The target was a DsrE family protein from Ferroglobus.

Target sequence: MAEKKLVFVLSKGLNYPDIARTTLMLAALSANLGIKTTVFCFQDGVEIMVKGALDKEEVKPGVPTIRQRLNEAIEAGVKIYVCSQTLVVRKIKEEDIIDEVEVAGAATFIYLALEADKVICIG

Starting minibinder sequence: SNFSEEQKEKLEKLIEFIEEELEFEEEWLEEMEEEGGYDEEDIEEQRELIQILKEFLEVLREMLGS

In silico complex, binder last:
Amino acid sequence: MAEKKLVFVLSKGLNYPDIARTTLMLAALSANLGIKTTVFCFQDGVEIMVKGALDKEEVKPGVPTIRQRLNEAIEAGVKIYVCSQTLVVRKIKEEDIIDEVEVAGAATFIYLALEADKVICIG
Amino acid sequence: SNFSEEQKEKLEKLIEFIEEELEFEEEWLEEMEEEGGYDEEDIEEQRELIQILKEFLEVLREMLGS
């Protein structure tokens, strides 16, 4: 299989949970197909990566949680970054971000986007 | 294409799954637009969800046809 690279931009969180869950689900499915898959988080997408943030998620019967979809994406090998500028603007300390994701800036995003076969961005 | 037969079947089944999800979400959007209980942000969220599915489907179809 020719190696494809896919970048998902996630800028929605608990206020638009269907978008967050779907983005993470598709990222996991992509990685399970063997696609080199990245989720790059901006804005509200960064806030769901703060330790304890997903404890506030409303659980609806029959609907997978953002936490479940995130864990599936991590297990599938999806690489997850959070925007360093969002951390500065929203006064989020890097130490408060979950260990499974990395902090990165605009230069990293640009290199990932230029290397990717597709950037899926909503918003 | 360098796909094994198993990989091709898996990709085709995933495309069908995403196509079915897309159809459901498009029908739901039509219902939301016809009903009066949804504000513009709810409708825009549904449109964004549909767009994510369409873009992912495009990637899958390119993989199958390349």
């Amino acid at each position: 299989m020719a190696e494809k690279k896919l970048v998902f931009v996630l800028s929605k969180g608990l206020n638009y949970p269907d978008i967050a869950r779907t983005t993470l689900m598709l990222a996991a499915l992509s990685a399970n197909l063997g696609i080199k898959t990245t989720v790059f988080c901006f804005q509200d997408g960064v806030e769901i990566m703060v330790k304890g943030a997903l404890d506030k998620e409303e659980v609806k019967p029959g609907v997978p949680t953002i936490r479940q979809r995130l864990n599936e994406a991590i297990e599938a090998g999806v690489k997850i970054y959070v925007c360093s500028q969002t951390l500065v603007v929203r006064k989020i300390k890097e130490e408060d971000i979950i260990d499974e994701v990395e902090v990165a800036g605009a230069a990293t995003f640009i290199y990932l986007a230029l290397e990717a076969d597709k950037v899926i961005c909503i918003g | 294409s360098n796909f094994s037969e198993e990989q091709k079947e898996k990709l085709e089944k995933l495309i069908e799954f995403i196509e079915e999800e897309l159809e459901f979400e498009e029908e739901w959007l039509e219902e939301m637009e016809e009903e009066g209980g949804y504000d513009e942000e709810d409708i825009e969220e549904q449109r964004e969800l549909i767009q994510i599915l369409k873009e992912f489907l495009e990637v899958l179809r390119e993989m199958l046809g390349s």

All structures described here, and every gain, loss or tie in binding, were computed rather than measured.

## Trial 1: Q51M/V59E/M63Y

The Q51M/V59E/M63Y substitutions reduced predicted affinity for the target. In the binder's second helix, Q51 had rested against target I122, V59 against L6 and K118, and M63 against K4 and I35. The variant could not be placed reliably. A charge beside target L6 may have been costly, but no mutation could be singled out.

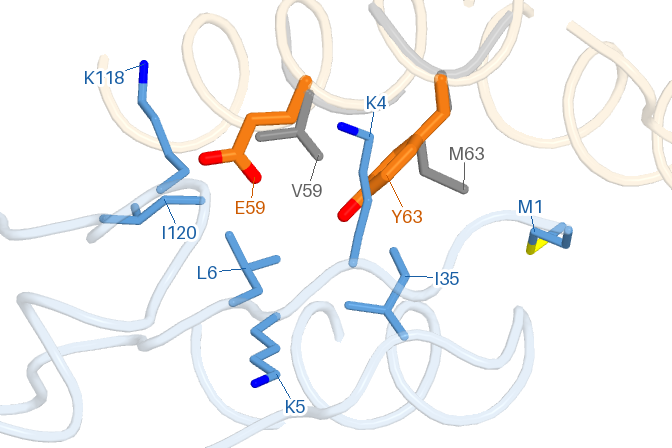
V59E/M63Y overlaid on the parent's pose near target K4, L6, I35 and K118, with old side chains gray, new ones orange and target residues blue. Throughout, dashed lines are the polar contacts of just the one model drawn; the text counts only contacts that most of the models share.

## Trial 2: L11Y/E55R/V59A

With L11Y/E55R/V59A, predicted binding suffered. L11, in the binder's first helix, had only grazed target L33, while E55 had lain against target K118 and I120. No dependable pose emerged. Arginine might have repelled K118, and alanine would offer less nonpolar surface than V59, but neither idea was tested alone.

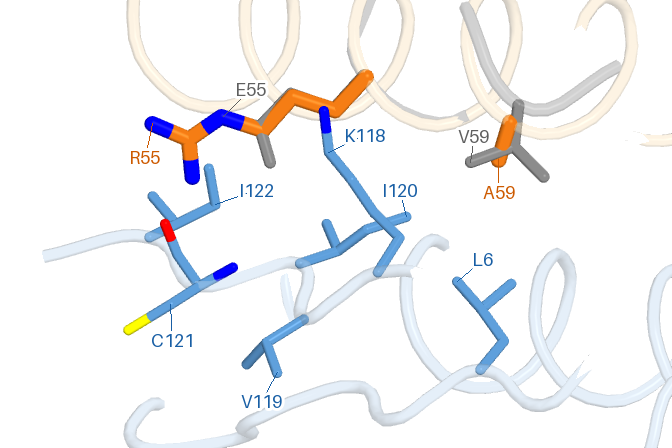
E55R/V59A superimposed on the parent's pose near target L6, K118 and I120.

## Trial 3: V59L

The V59L variant's predicted affinity was lower than that of the parent sequence. Its placement was uncertain, but since leucine is also nonpolar, the result suggested that size or shape mattered beside target L6 and K118.

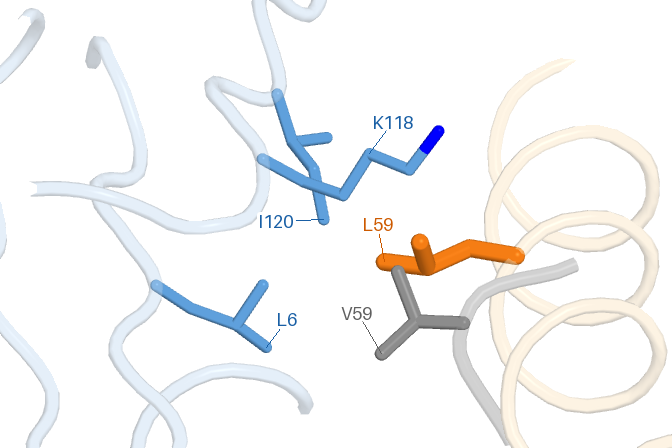
V59L with target L6, K118 and I120.

## Trial 4: L49W

The L49W variant was expected to bind less tightly than the parent sequence. L49, in the second helix, had met T22 on a target helix. The variant lacked a trustworthy pose; the large indole ring may have been difficult to fit there.

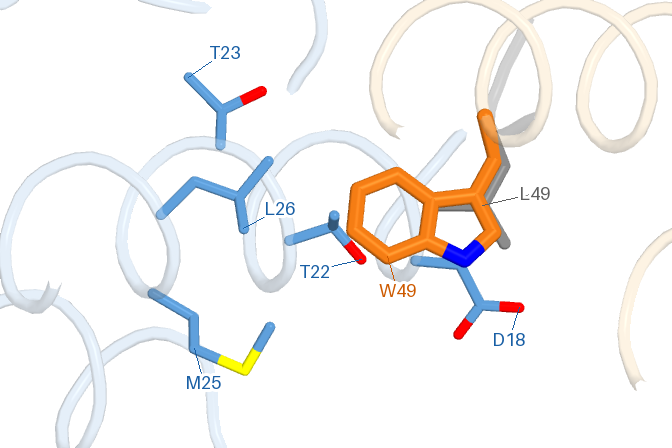
L49W overlaid on the parent's pose near target D18, T22 and L26.

## Trial 5: E41R

All told, the E41R variant was predicted to bind about as well as the parent sequence and was not kept. Glutamate had hydrogen-bonded to Y16 in a target loop. Arginine did likewise and also leaned on that residue, so this spot seemed to accept either charge.

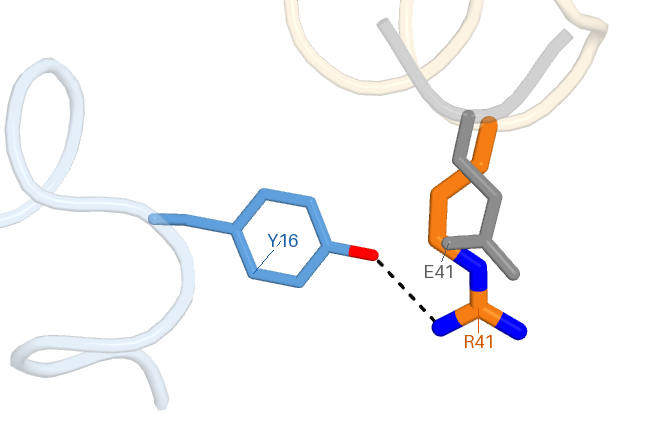
E41R beside target Y16.

## Trial 6: L53H

The L53H substitution was roughly neutral for predicted affinity and was not adopted. L53 had touched target L26, a natural nonpolar partner. Histidine's contacts could not be established, so the tie was only weak evidence that a polar ring was tolerated.

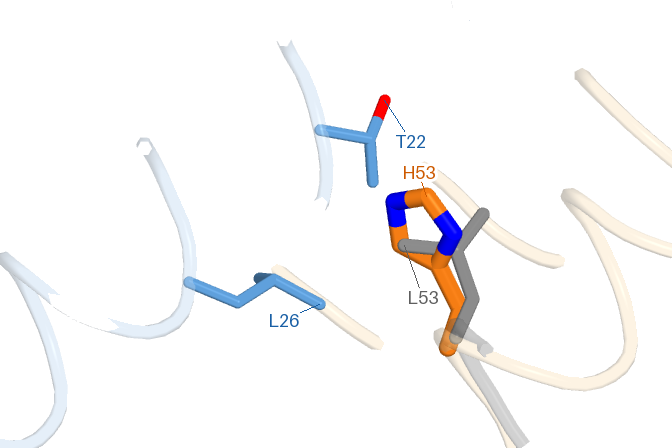
L53H with target T22 and L26.

## Trial 7: L11Y/I52N/E55D

For L11Y/I52N/E55D, computed binding declined, and no reliable pose was found. Asparagine made position 52 polar where isoleucine had met target I122, and aspartate shortened the side chain that had reached target K118 and I120. Either could have hurt, as could the tyrosine.

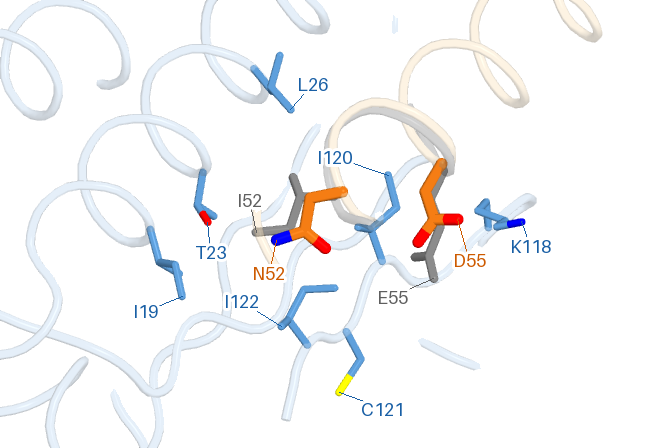
I52N/E55D superimposed on the parent's pose near target K118, I120 and I122.

## Trial 8: L49H

The L49H variant's modelled affinity fell below that of the parent sequence. Its contacts were again unresolved. Since histidine and tryptophan had both lost to leucine, the surface at target T22 perhaps suited an aliphatic side chain better than a rigid ring.

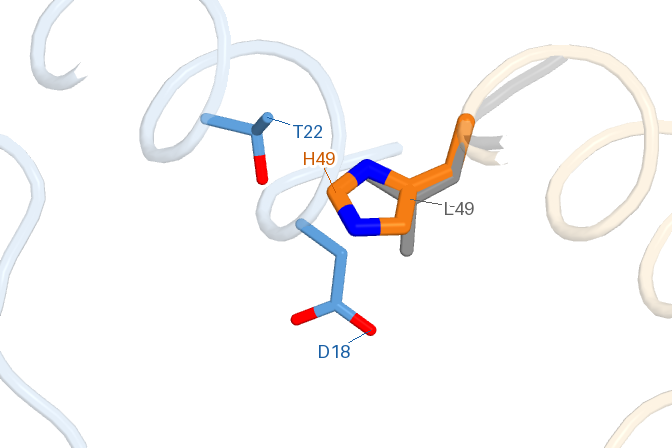
L49H overlaid on the parent's pose near target D18 and T22.

## Trial 9: M63Q

The M63Q variant was expected to hold the target less tightly than the parent sequence. Glutamine is about as long as methionine but ends in a polar amide. Although the pose was uncertain, contact with target I35 and the hydrocarbon stem of K4 plausibly called for a less polar group.

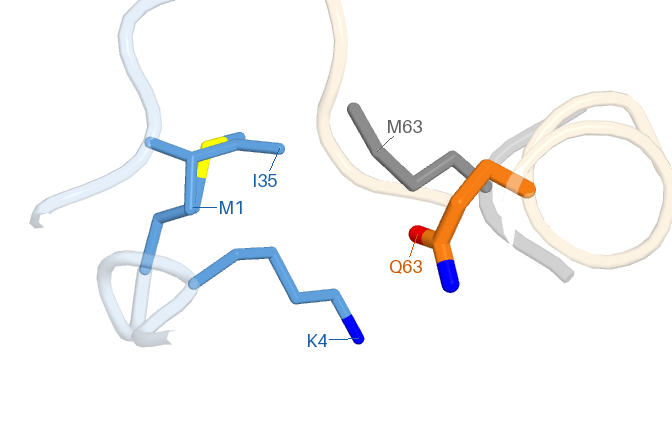
M63Q with target M1, K4 and I35.

## Trial 10: E41K

Overall, the E41K variant was predicted to bind much like the parent sequence, which remained the starting design. Whether lysine preserved the hydrogen bond to target Y16 was unclear, as the model was unreliable. This second charge reversal nevertheless suggested that the charge at position 41 mattered little.

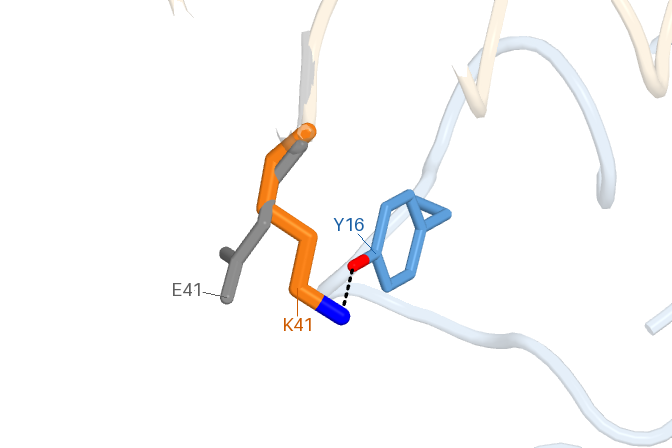
E41K beside target Y16.

## Trial 11: M63W

The M63W substitution greatly enhanced predicted affinity, and the variant became the parent sequence. Tryptophan retained methionine's contacts with target K4 and I35 and also reached L6 and K118. Its broad ring probably covered more of the patch formed by aliphatic residues and lysine stems, consistent with the loss seen for glutamine.

Elsewhere, binder F3 gained contact with target K4, and the salt bridge to target K118 passed from binder E58 to E62. Binder E41 lost its hydrogen bond to target Y16.

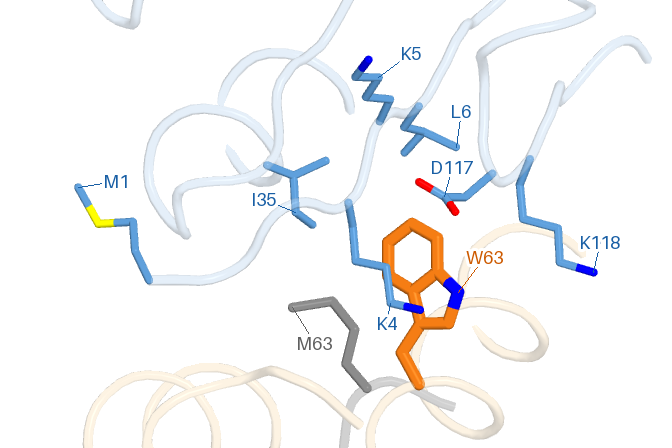
M63W among target K4, L6, I35 and K118.

## Trial 12: E45L

With E45L, predicted binding worsened. Leucine touched target Y16 and I19 just as glutamate had, and binder E41 even regained its hydrogen bond to Y16 and settled against it. The contacts did not explain the loss.

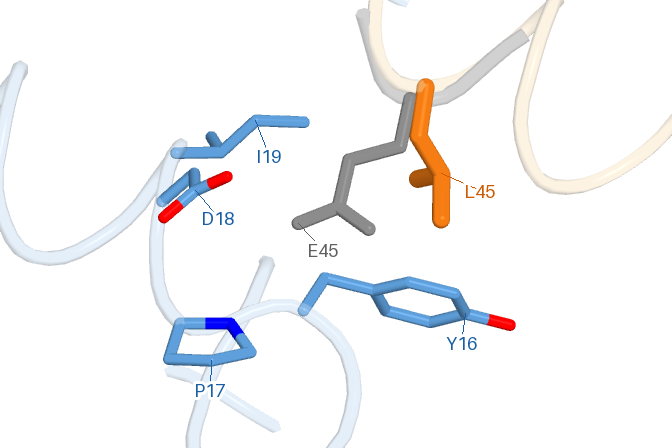
E45L with target Y16, D18 and I19.

## Trial 13: L49Q/E55V/W63Y

The L49Q/E55V/W63Y variant's predicted affinity was far lower than that of the parent sequence. L49 had lain against target D18 and T22, E55 against I120 and I122, and W63 across the patch around L6 and I35. The variant had no credible pose. Giving up tryptophan was a likely contributor, though the other mutations could have shared the blame.

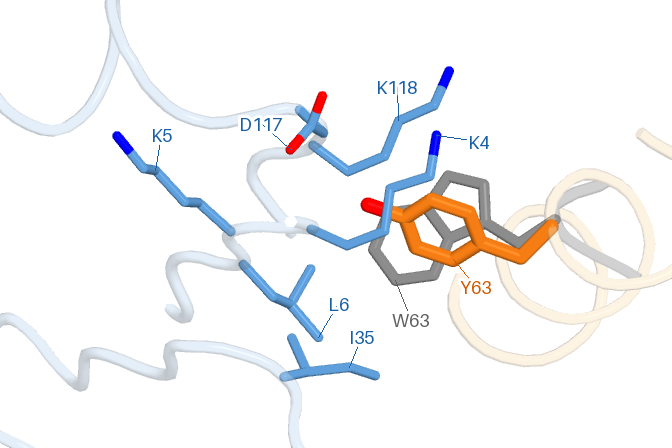
W63Y superimposed on the parent's pose near target K4, L6, I35 and K118.

## Trial 14: L14F

The L14F variant was expected to bind less tightly than the parent sequence. In the first helix, leucine had touched target L29, and phenylalanine reached both L29 and L33. However, binder F3 lost contact with target K4, and binder K10 with target L33. The bulkier ring may have shifted this end of the binder.

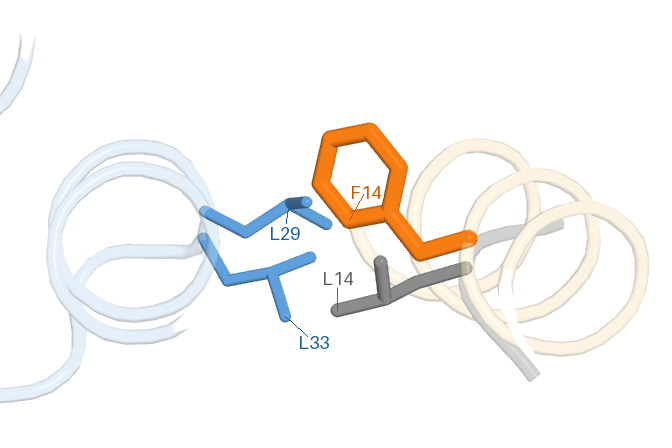
L14F with target L29 and L33.

## Trial 15: I52L

In all, the I52L variant was predicted to bind much more strongly, and it became the parent sequence. Isoleucine had contacted only target I122, whereas leucine also reached T22, T23 and L26 on a target helix. The two residues are isomers, so shape was the likely reason: leucine branches farther from the backbone and apparently fitted better between that helix and I122. Binder W63 also gained contact with target D117, while binder K10 lost target L33.

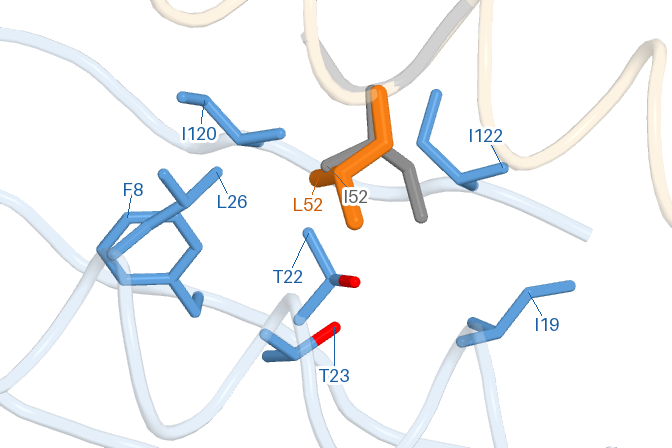
I52L among target T22, T23, L26 and I122.

## Trial 16: N2A/E30Q/E48M

The N2A/E30Q/E48M substitutions raised predicted affinity, and all were kept. Binder position 2 gave up a contact with target A2, and position 30 made no lasting contact before or after. E48 had touched only target I122, but methionine also reached K12, Y16 and I19. Its flexible, nonpolar chain was the likeliest source of the gain, although it was never tested alone. Contact with target D18 moved from binder L49 to E45.

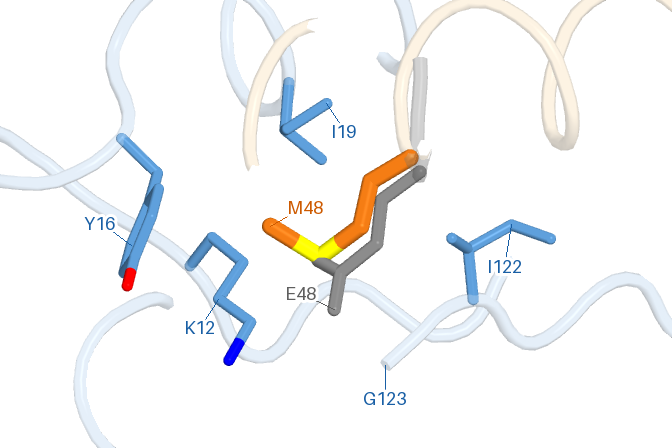
E48M among target K12, Y16, I19 and I122.

## The final design and the target's preferences

The best design carried N2A/E30Q/E48M/I52L/M63W. It had a confidently modelled interface and was predicted to bind far better than the starting design.

Final sequence: SAFSEEQKEKLEKLIEFIEEELEFEEEWLQEMEEEGGYDEEDIEEQRMLIQLLKEFLEVLREWLGS

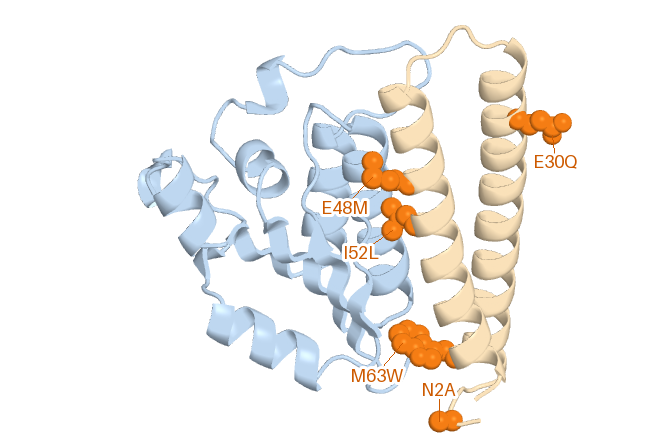
The final complex, with the target pale blue, the binder pale orange and side chains that differed from the start as orange spheres.

The predictions favored a largely nonpolar face on the binder's second helix. The clearest preferences were tryptophan at 63, against target K4, I35 and K118, and leucine at 52, between target T22, T23, L26 and I122. Methionine at 48 was probably helpful near target Y16 and I19. Binder F56, never varied, lay against target L6, F8, L26, S30 and I120.

Around this core, the predictions favored keeping compact aliphatic residues: L14, L49 and V59. They also favored E45, which in the final model hydrogen-bonded to the backbone of target D18 despite their like charges. Binder E62 supplied a salt bridge to target K118, while position 41 accepted either charge.

The changes to avoid, by these predictions, were rings at 14 or 49, leucine at 45 or 59, and glutamine at 63. Added bulk or hydrophobicity appeared to help only where the side chain's shape matched the target surface.